Engineer: The target is N-alpha-acetyltransferase 20: MTTLRPFNCDDLFKFNNVNLDTLTETYAIPFYMQYLAHWPEYFQVAESPTGEIMGYIMGKSEGQPDSWHGHVTALTVAPEYRRLGVAGVLMNWLEEISEKKDAWFVDLYVRVSNTVAISMYKSLGYTVYRTVLEYYSGDPDEDAYDMRKALSRDVEKKSIVPLEHPVRLDDCD

The starting minibinder is: MSEKERIFEQMIEAARSFQERLRASGGANADELIAEFMRQMEEKMKHFESDADFNEFLYDYYRNR

Predicted structure:
């Protein structure tokens, strides 16, 4: 039912239920286009049989050689398409690309209050690696979990051994 | 076709041209290509009264396609 395809630039005009707001969203059009330019292999759209956009994933590979990893920058699934495995299919794509790039792990950040997303990531094999204090700006600020899944290169699973103490964003360098 | 439709078709063409040039360059001049695309989009958006006007146009445009 669900098919993955590469993101095309004109999808910006059809993008989700709020595609029109990309001209005014926090993720401005240049942000999306940088990912299309540098990591197009990660940038996939999940499409229904009738051509509706069900969700998308954006990501990148980054890090030093001993911490080379895939990163989930954005994962979006429209509410009406939940429980169809769309998030899992999109995440698996990014994980497979990261495997081909010889990454050690995949990581992502998620609001500590987003229990639905956290449960979903755990069901996909992700674990909390650390807490990043006040990662999300707001009133009040909110902590993030840095969640990781080890890939096949990390035989000993050293990349996902949790840190004992929270860190601040400026310590994550 | 209406003026808004003509302008939007030009926006679509600009998006496709950008992606073709990006693919051809392998991403080497992405910053320059993105800047050019954004200038074209900003110019085309002047033909719409507001973001809301553009959103309403897009809803009608894709509903009939």

Analyst: Every structure and outcome here comes from prediction rather than measurement.

Engineer: What happens to affinity when the binder takes Ala15 to Leu and Leu22 to Met?

Analyst: Predicted affinity falls. Leu15 reaches beyond target Cys9 to Leu12, Phe13 and Met33, but Met22 loses target Leu36, keeping only Ala37. Extra contacts need not mean a better fit, though either mutation could be responsible.

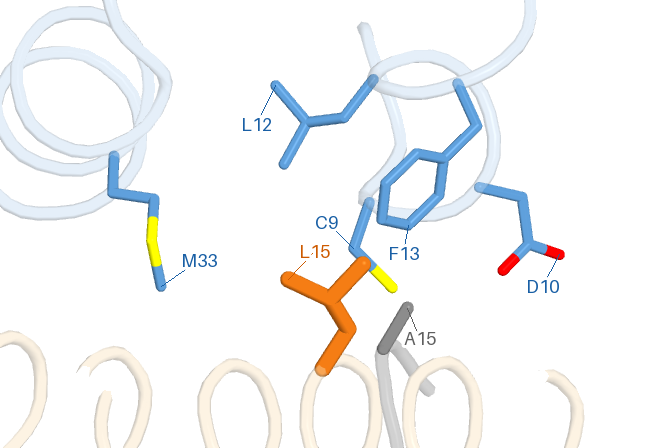
Ala15 to Leu near target Cys9, Leu12, Phe13 and Met33, with the old side chain gray, the new one orange and target residues blue. Throughout, dashed lines are the polar contacts of just the one model drawn; the text follows the consensus of the predictions, so the two can differ.

Engineer: What is the expected outcome of Ala15 to Lys with Met45 to Asp?

Analyst: Probably much weaker binding, with no reliable pose. Ala15 sits against target Cys9, where lysine may bury a charge. Binder Met45 has no steady target contact, but aspartate could unsettle its helix.

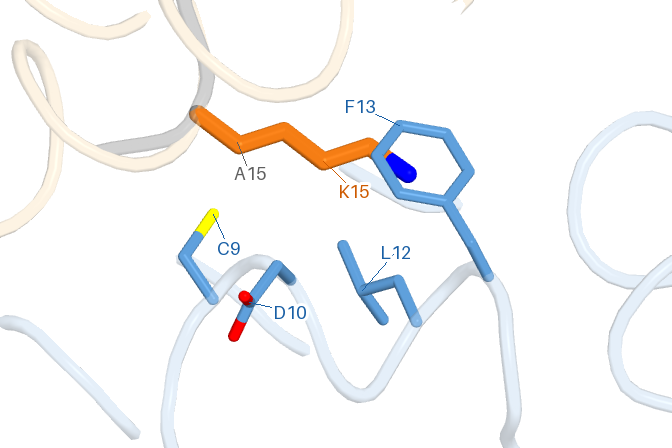
Ala15 to Lys, overlaid on the earlier pose, near target Cys9, Asp10, Leu12 and Phe13.

Engineer: What do Met41 to Leu and Asn55 to Arg do to affinity?

Analyst: They raise it in the prediction, making this variant the current lead. In helix 2, Met41 only grazes target Phe13, whereas Leu41 rests against target Ile29. Arg55, in helix 3, gains a faint contact with target Asn16. Better hydrophobic packing is plausible, but neither mutation is isolated.

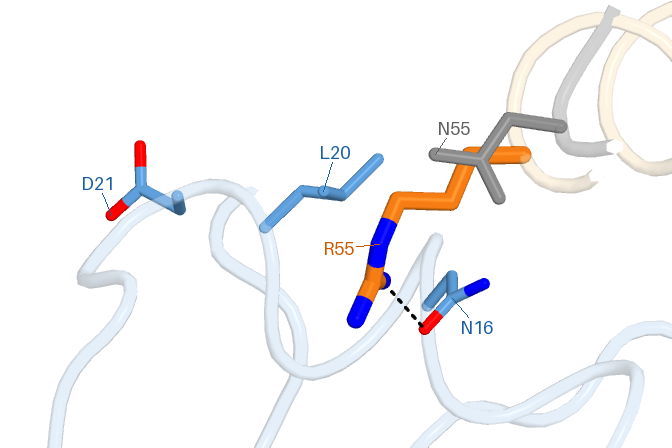
Asn55 to Arg near target Asn16, Leu20 and Asp21.

Engineer: Any binding penalty from Gln19 to Ile with Phe37 to Met?

Analyst: Yes, a large predicted one, and the binder's placement becomes uncertain. Gln19 hydrogen-bonds to the backbone of target Cys9, which isoleucine's side chain cannot do. The ring of Phe37, lying against target Cys9 and Met33, goes too.

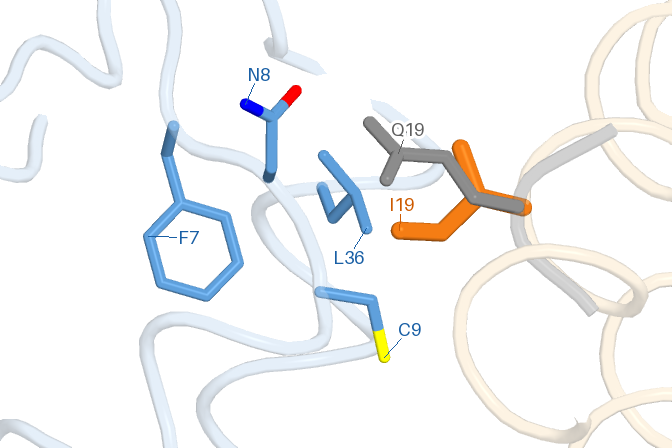
Gln19 to Ile, overlaid on the earlier pose, near target Phe7, Asn8, Cys9 and Leu36.

Engineer: What happens to affinity with Phe8 to His?

Analyst: Computed affinity rises, and His8 joins the current lead. Both rings lie against target Phe13 from helix 1, so the contacts don't explain the gain. Perhaps a smaller, more polar ring suits this spot.

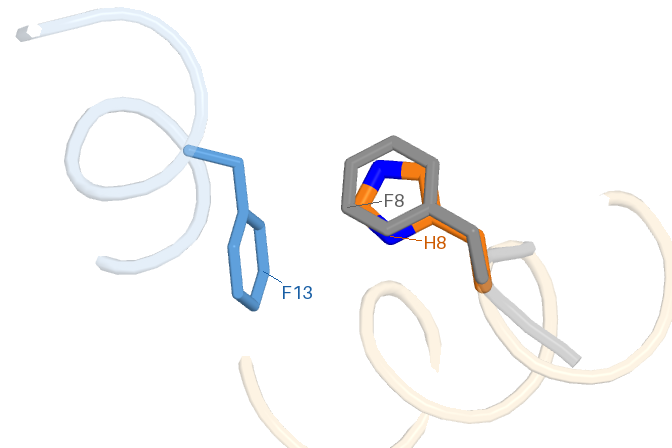
Phe8 to His beside target Phe13.

Engineer: What should we expect from Gln19 to Ser with Ala30 to Asn?

Analyst: Probably greatly diminished binding. Ser19 keeps the hydrogen bond to target Cys9 but loses one to the Phe7 backbone, along with packing against Asn8, Cys9 and Leu36. Serine may be too short. New contacts, from binder Asn30 to target Ala37 and binder Arg23 to target Asn8, don't compensate.

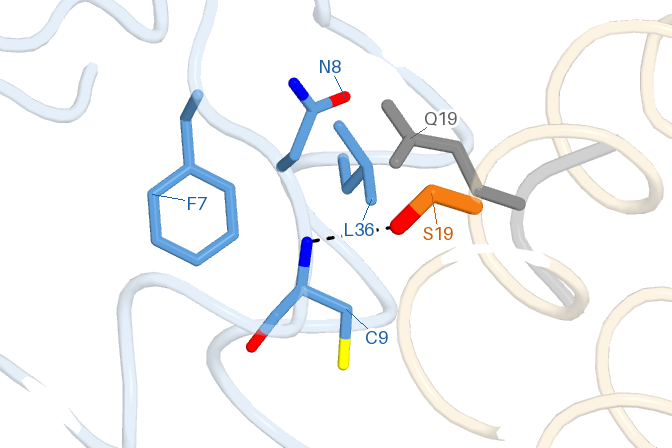
Gln19 to Ser near target Phe7, Asn8, Cys9 and Leu36.

Engineer: What do Leu22 to Met and Ala30 to Ser do to affinity?

Analyst: They lower it in the model. Ser30 turns a glancing contact with target His38 into a hydrogen bond, but Met22 again loses target Leu36. That repetition suggests branched leucine fits better there.

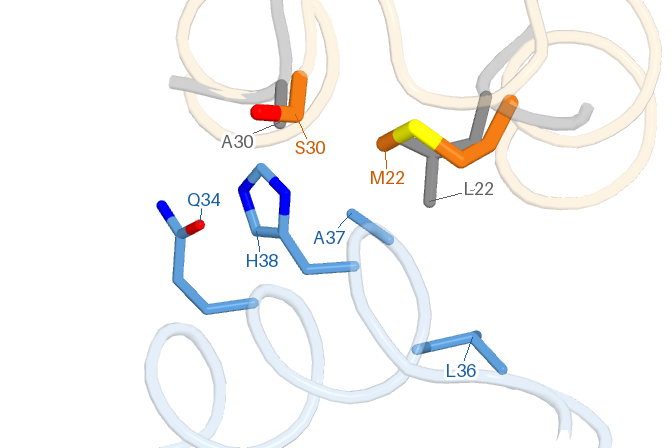
Leu22 to Met and Ala30 to Ser near target Leu36, Ala37 and His38.

Engineer: Any penalty from Ile12 to Trp with Met38 to Ala?

Analyst: Yes, a heavy one is predicted, with no dependable pose. Ile12 meets target Phe13, and Met38 covers target Ile29 and Pro30. Tryptophan may crowd the first site while alanine leaves the second bare.

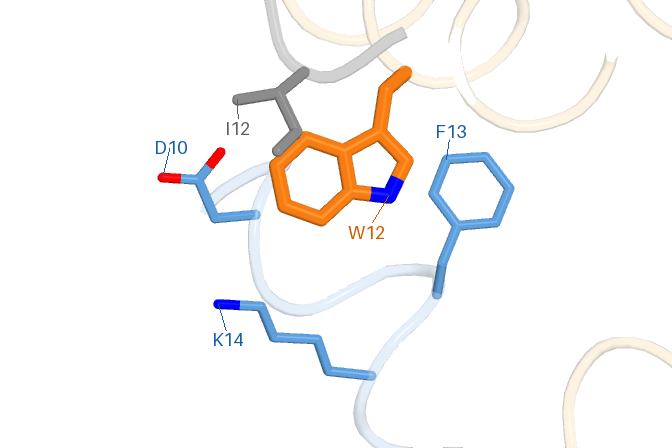
Ile12 to Trp near target Asp10, Phe13 and Lys14.

Engineer: How does affinity respond to Phe54 to Val with Tyr62 to Leu?

Analyst: Predicted affinity falls sharply, and no clear pose emerges. Both helix 3 rings contact target Phe13, and Tyr62 also reaches target Lys14. Smaller aliphatic side chains may not span that surface.

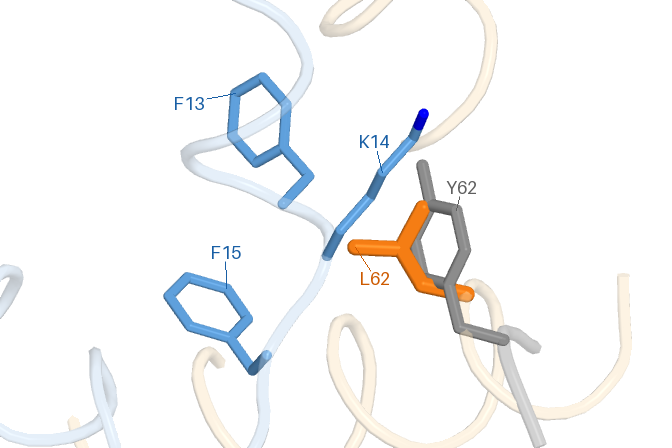
Tyr62 to Leu near target Phe13, Lys14 and Phe15.

Engineer: What is the expected outcome of Phe37 to Met with Leu41 to Ile?

Analyst: Probably far weaker binding. Met37 keeps target Met33 but loses Cys9, while Ile41 keeps target Ile29 but loses Phe13. Binder Gln19 and Leu22 also come off target Leu36. Both mutations stay hydrophobic, so shape seems to matter.

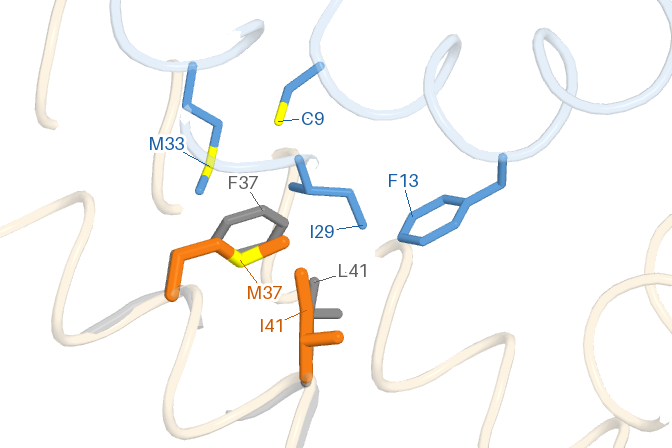
Phe37 to Met and Leu41 to Ile near target Cys9, Phe13, Ile29 and Met33.

Engineer: What do Ile12 to Val and Leu41 to Gln do?

Analyst: They lower modelled affinity greatly. Val12 still meets target Phe13 and adds Asp10, but Gln41 loses target Ile29 and only skims Phe13. Binder Phe37 also leaves target Met33. A polar amide probably suits this oily patch poorly.

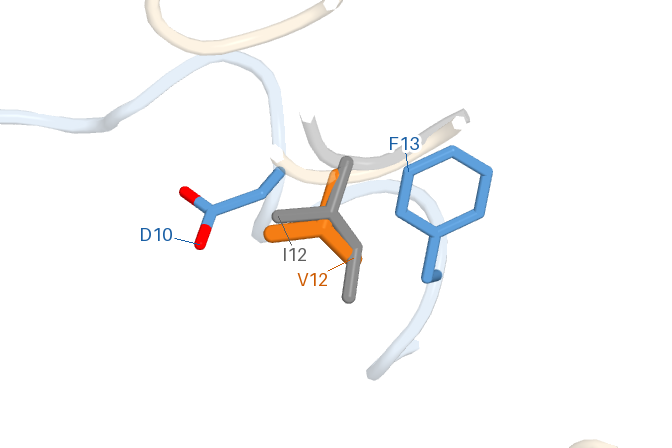
Ile12 to Val near target Asp10 and Phe13.

Engineer: Any penalty from Gly27 to Ala with Phe54 to Leu?

Analyst: None; it's a predicted bonus, and both enter the current lead. In the loop, Ala27 settles against target His38, which glycine only brushes. Leu54 gives up target Phe13, while binder Ala15 gains it and binder Arg16 adds packing against target Asp10. The credit can't be divided, but the ring at binder position 54 appears dispensable here.

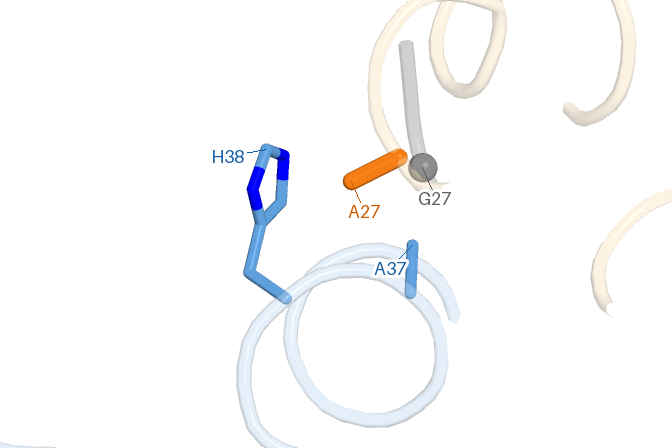
Gly27 to Ala near target Ala37 and His38.

Engineer: What happens to affinity with Phe37 to Asp?

Analyst: Computed affinity plunges, leaving no trustworthy pose. This lone mutation replaces the ring against target Cys9 and Met33 with a short, charged group, probably sacrificing packing and putting a carboxylate in nonpolar surroundings.

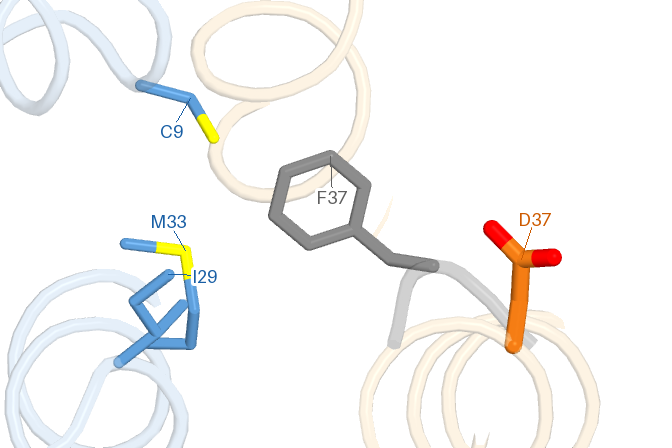
Phe37 to Asp, overlaid on the earlier pose, near target Cys9, Ile29 and Met33.

Engineer: What should we expect from Met45 to Leu with Tyr59 to Arg?

Analyst: Probably unchanged binding, so the current lead stays. Leu45 drops a marginal contact with target Ile29, and Arg59 grazes target Asn16 just as tyrosine does. Both positions look peripheral.

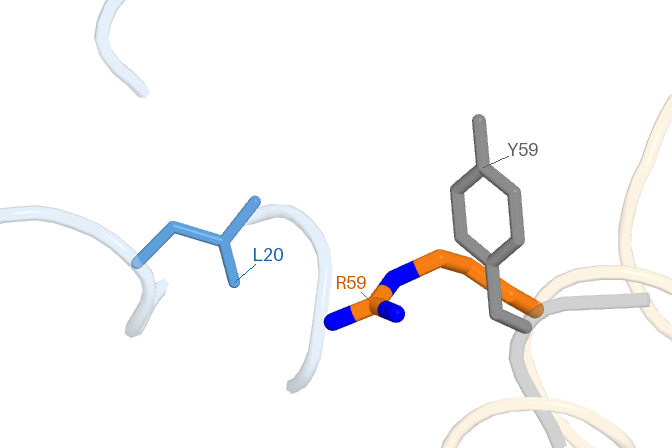
Tyr59 to Arg near target Leu20.

Engineer: What do Phe18 to Leu and Met38 to Ser do to affinity?

Analyst: They lower it steeply in the prediction. Leu18 holds target Met33 but loses Cys9, and Ser38 loses target Ile29 and scarcely reaches Pro30. Binder Gln19 and Leu22 also lose target Leu36. The smaller side chains seem to underfill the interface.

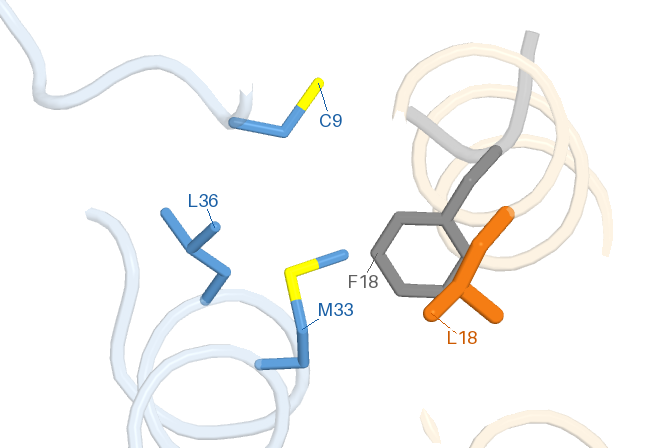
Phe18 to Leu near target Cys9, Met33 and Leu36.

Engineer: Any penalty from Ser17 to Glu with Asp51 to Ala?

Analyst: None predicted, and no bonus either, so neither is kept. Binder position 17 has no steady target contact either way. Ala51 picks up target Asp21, outside the main patch, without evident benefit.

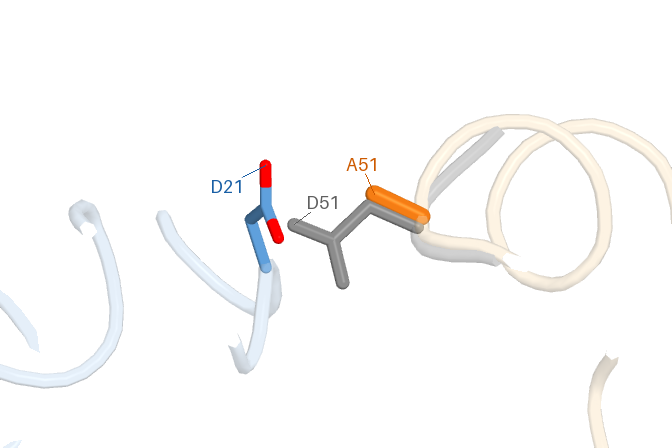
Asp51 to Ala near target Asp21, with the old binder overlaid on the new pose.

Engineer: What happens with Ala15 to Phe and Leu58 to Lys?

Analyst: Expected affinity falls a long way, and the pose is unresolved. Ala15 nestles against target Cys9, Asp10 and Phe13, where a ring may not fit. Lys58 puts a charge where leucine covers target Phe13.

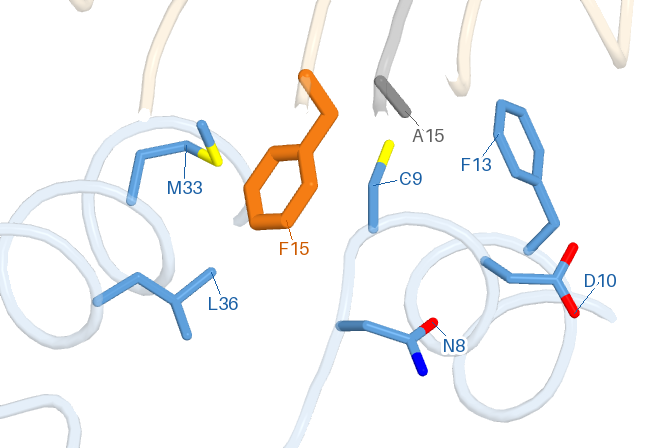
Ala15 to Phe near target Cys9, Asp10, Phe13 and Met33.

Engineer: What is the expected outcome of Ala27 to Tyr with Arg55 to Glu?

Analyst: Probably much poorer binding, without a reliable pose to explain it. Tyrosine may be too bulky where Ala27 meets target His38, and Glu55 reverses a charge near target Asn16.

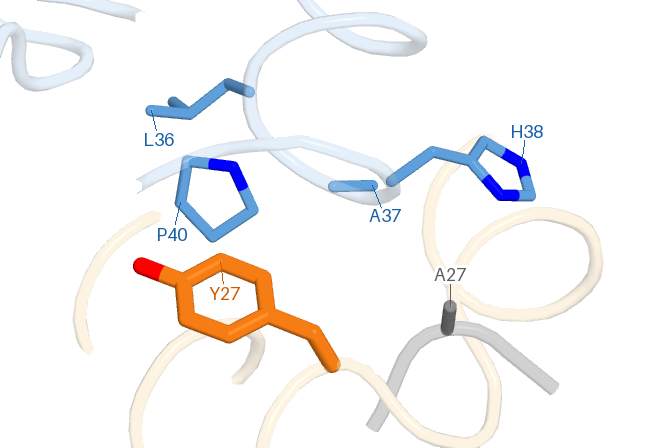
Ala27 to Tyr near target Leu36, Ala37, His38 and Pro40.

Engineer: What do His8 to Val and Leu22 to Tyr do?

Analyst: They lower predicted affinity severely. Val8 loses target Phe13. Tyr22 hydrogen-bonds to the backbone of target Ala37 but loses Leu36. Binder Gln19, Ala27 and Phe37 each lose a contact too, suggesting a wider disturbance.

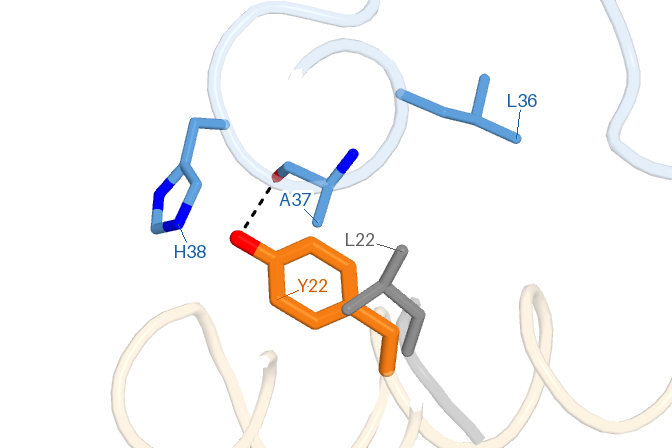
Leu22 to Tyr near target Leu36, Ala37 and His38.

Engineer: Which design comes out best overall?

Analyst: The one carrying Phe8 to His, Gly27 to Ala, Met41 to Leu, Phe54 to Leu and Asn55 to Arg. It has a confidently modelled interface and is predicted to bind far better than the start: MSEKERIHEQMIEAARSFQERLRASGAANADELIAEFMRQLEEKMKHFESDADLREFLYDYYRNR

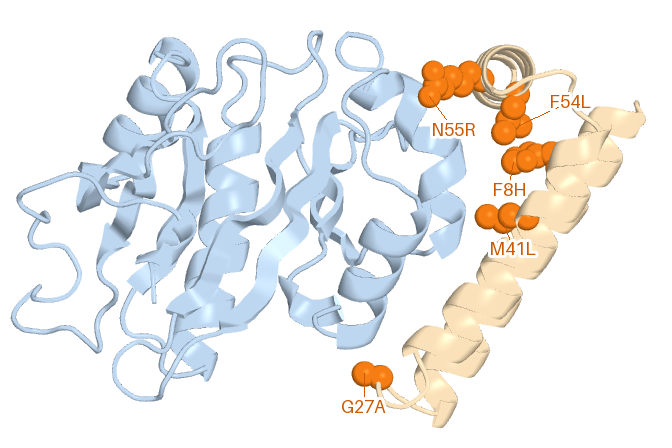
The final complex, with the target pale blue, the binder pale orange and the mutated side chains as orange spheres.

Engineer: What does this target want from a binder?

Analyst: The predictions favor closely fitted, mostly hydrophobic cover. Binder His8, Met11, Ile12, Leu41, Leu58 and Tyr62 surround target Phe13. The rings of binder Phe18 and Phe37 cover target Cys9 and Met33. Binder Ile34, Met38 and Leu41 supply nonpolar bulk around target Ile29 and Pro30, while binder Leu22 meets target Leu36 and Ala37.

They also favor polar side chains with enough reach: binder Gln19 hydrogen-bonds to target Asn8 and the Cys9 backbone, binder Arg16 forms a salt bridge with target Asp10, and binder Asp31 hydrogen-bonds to target Gln34, though Arg16 and Asp31 are never varied.

On the binder, the predictions support alanine at 15 and 27, and argue against large rings at 12 and 22, replacing Gln19, shrinking 18 or 38, and charged or polar groups at 37 and 41. Most of that is inferred from paired mutations; only the gain from His8 and the cost of Asp37 are isolated.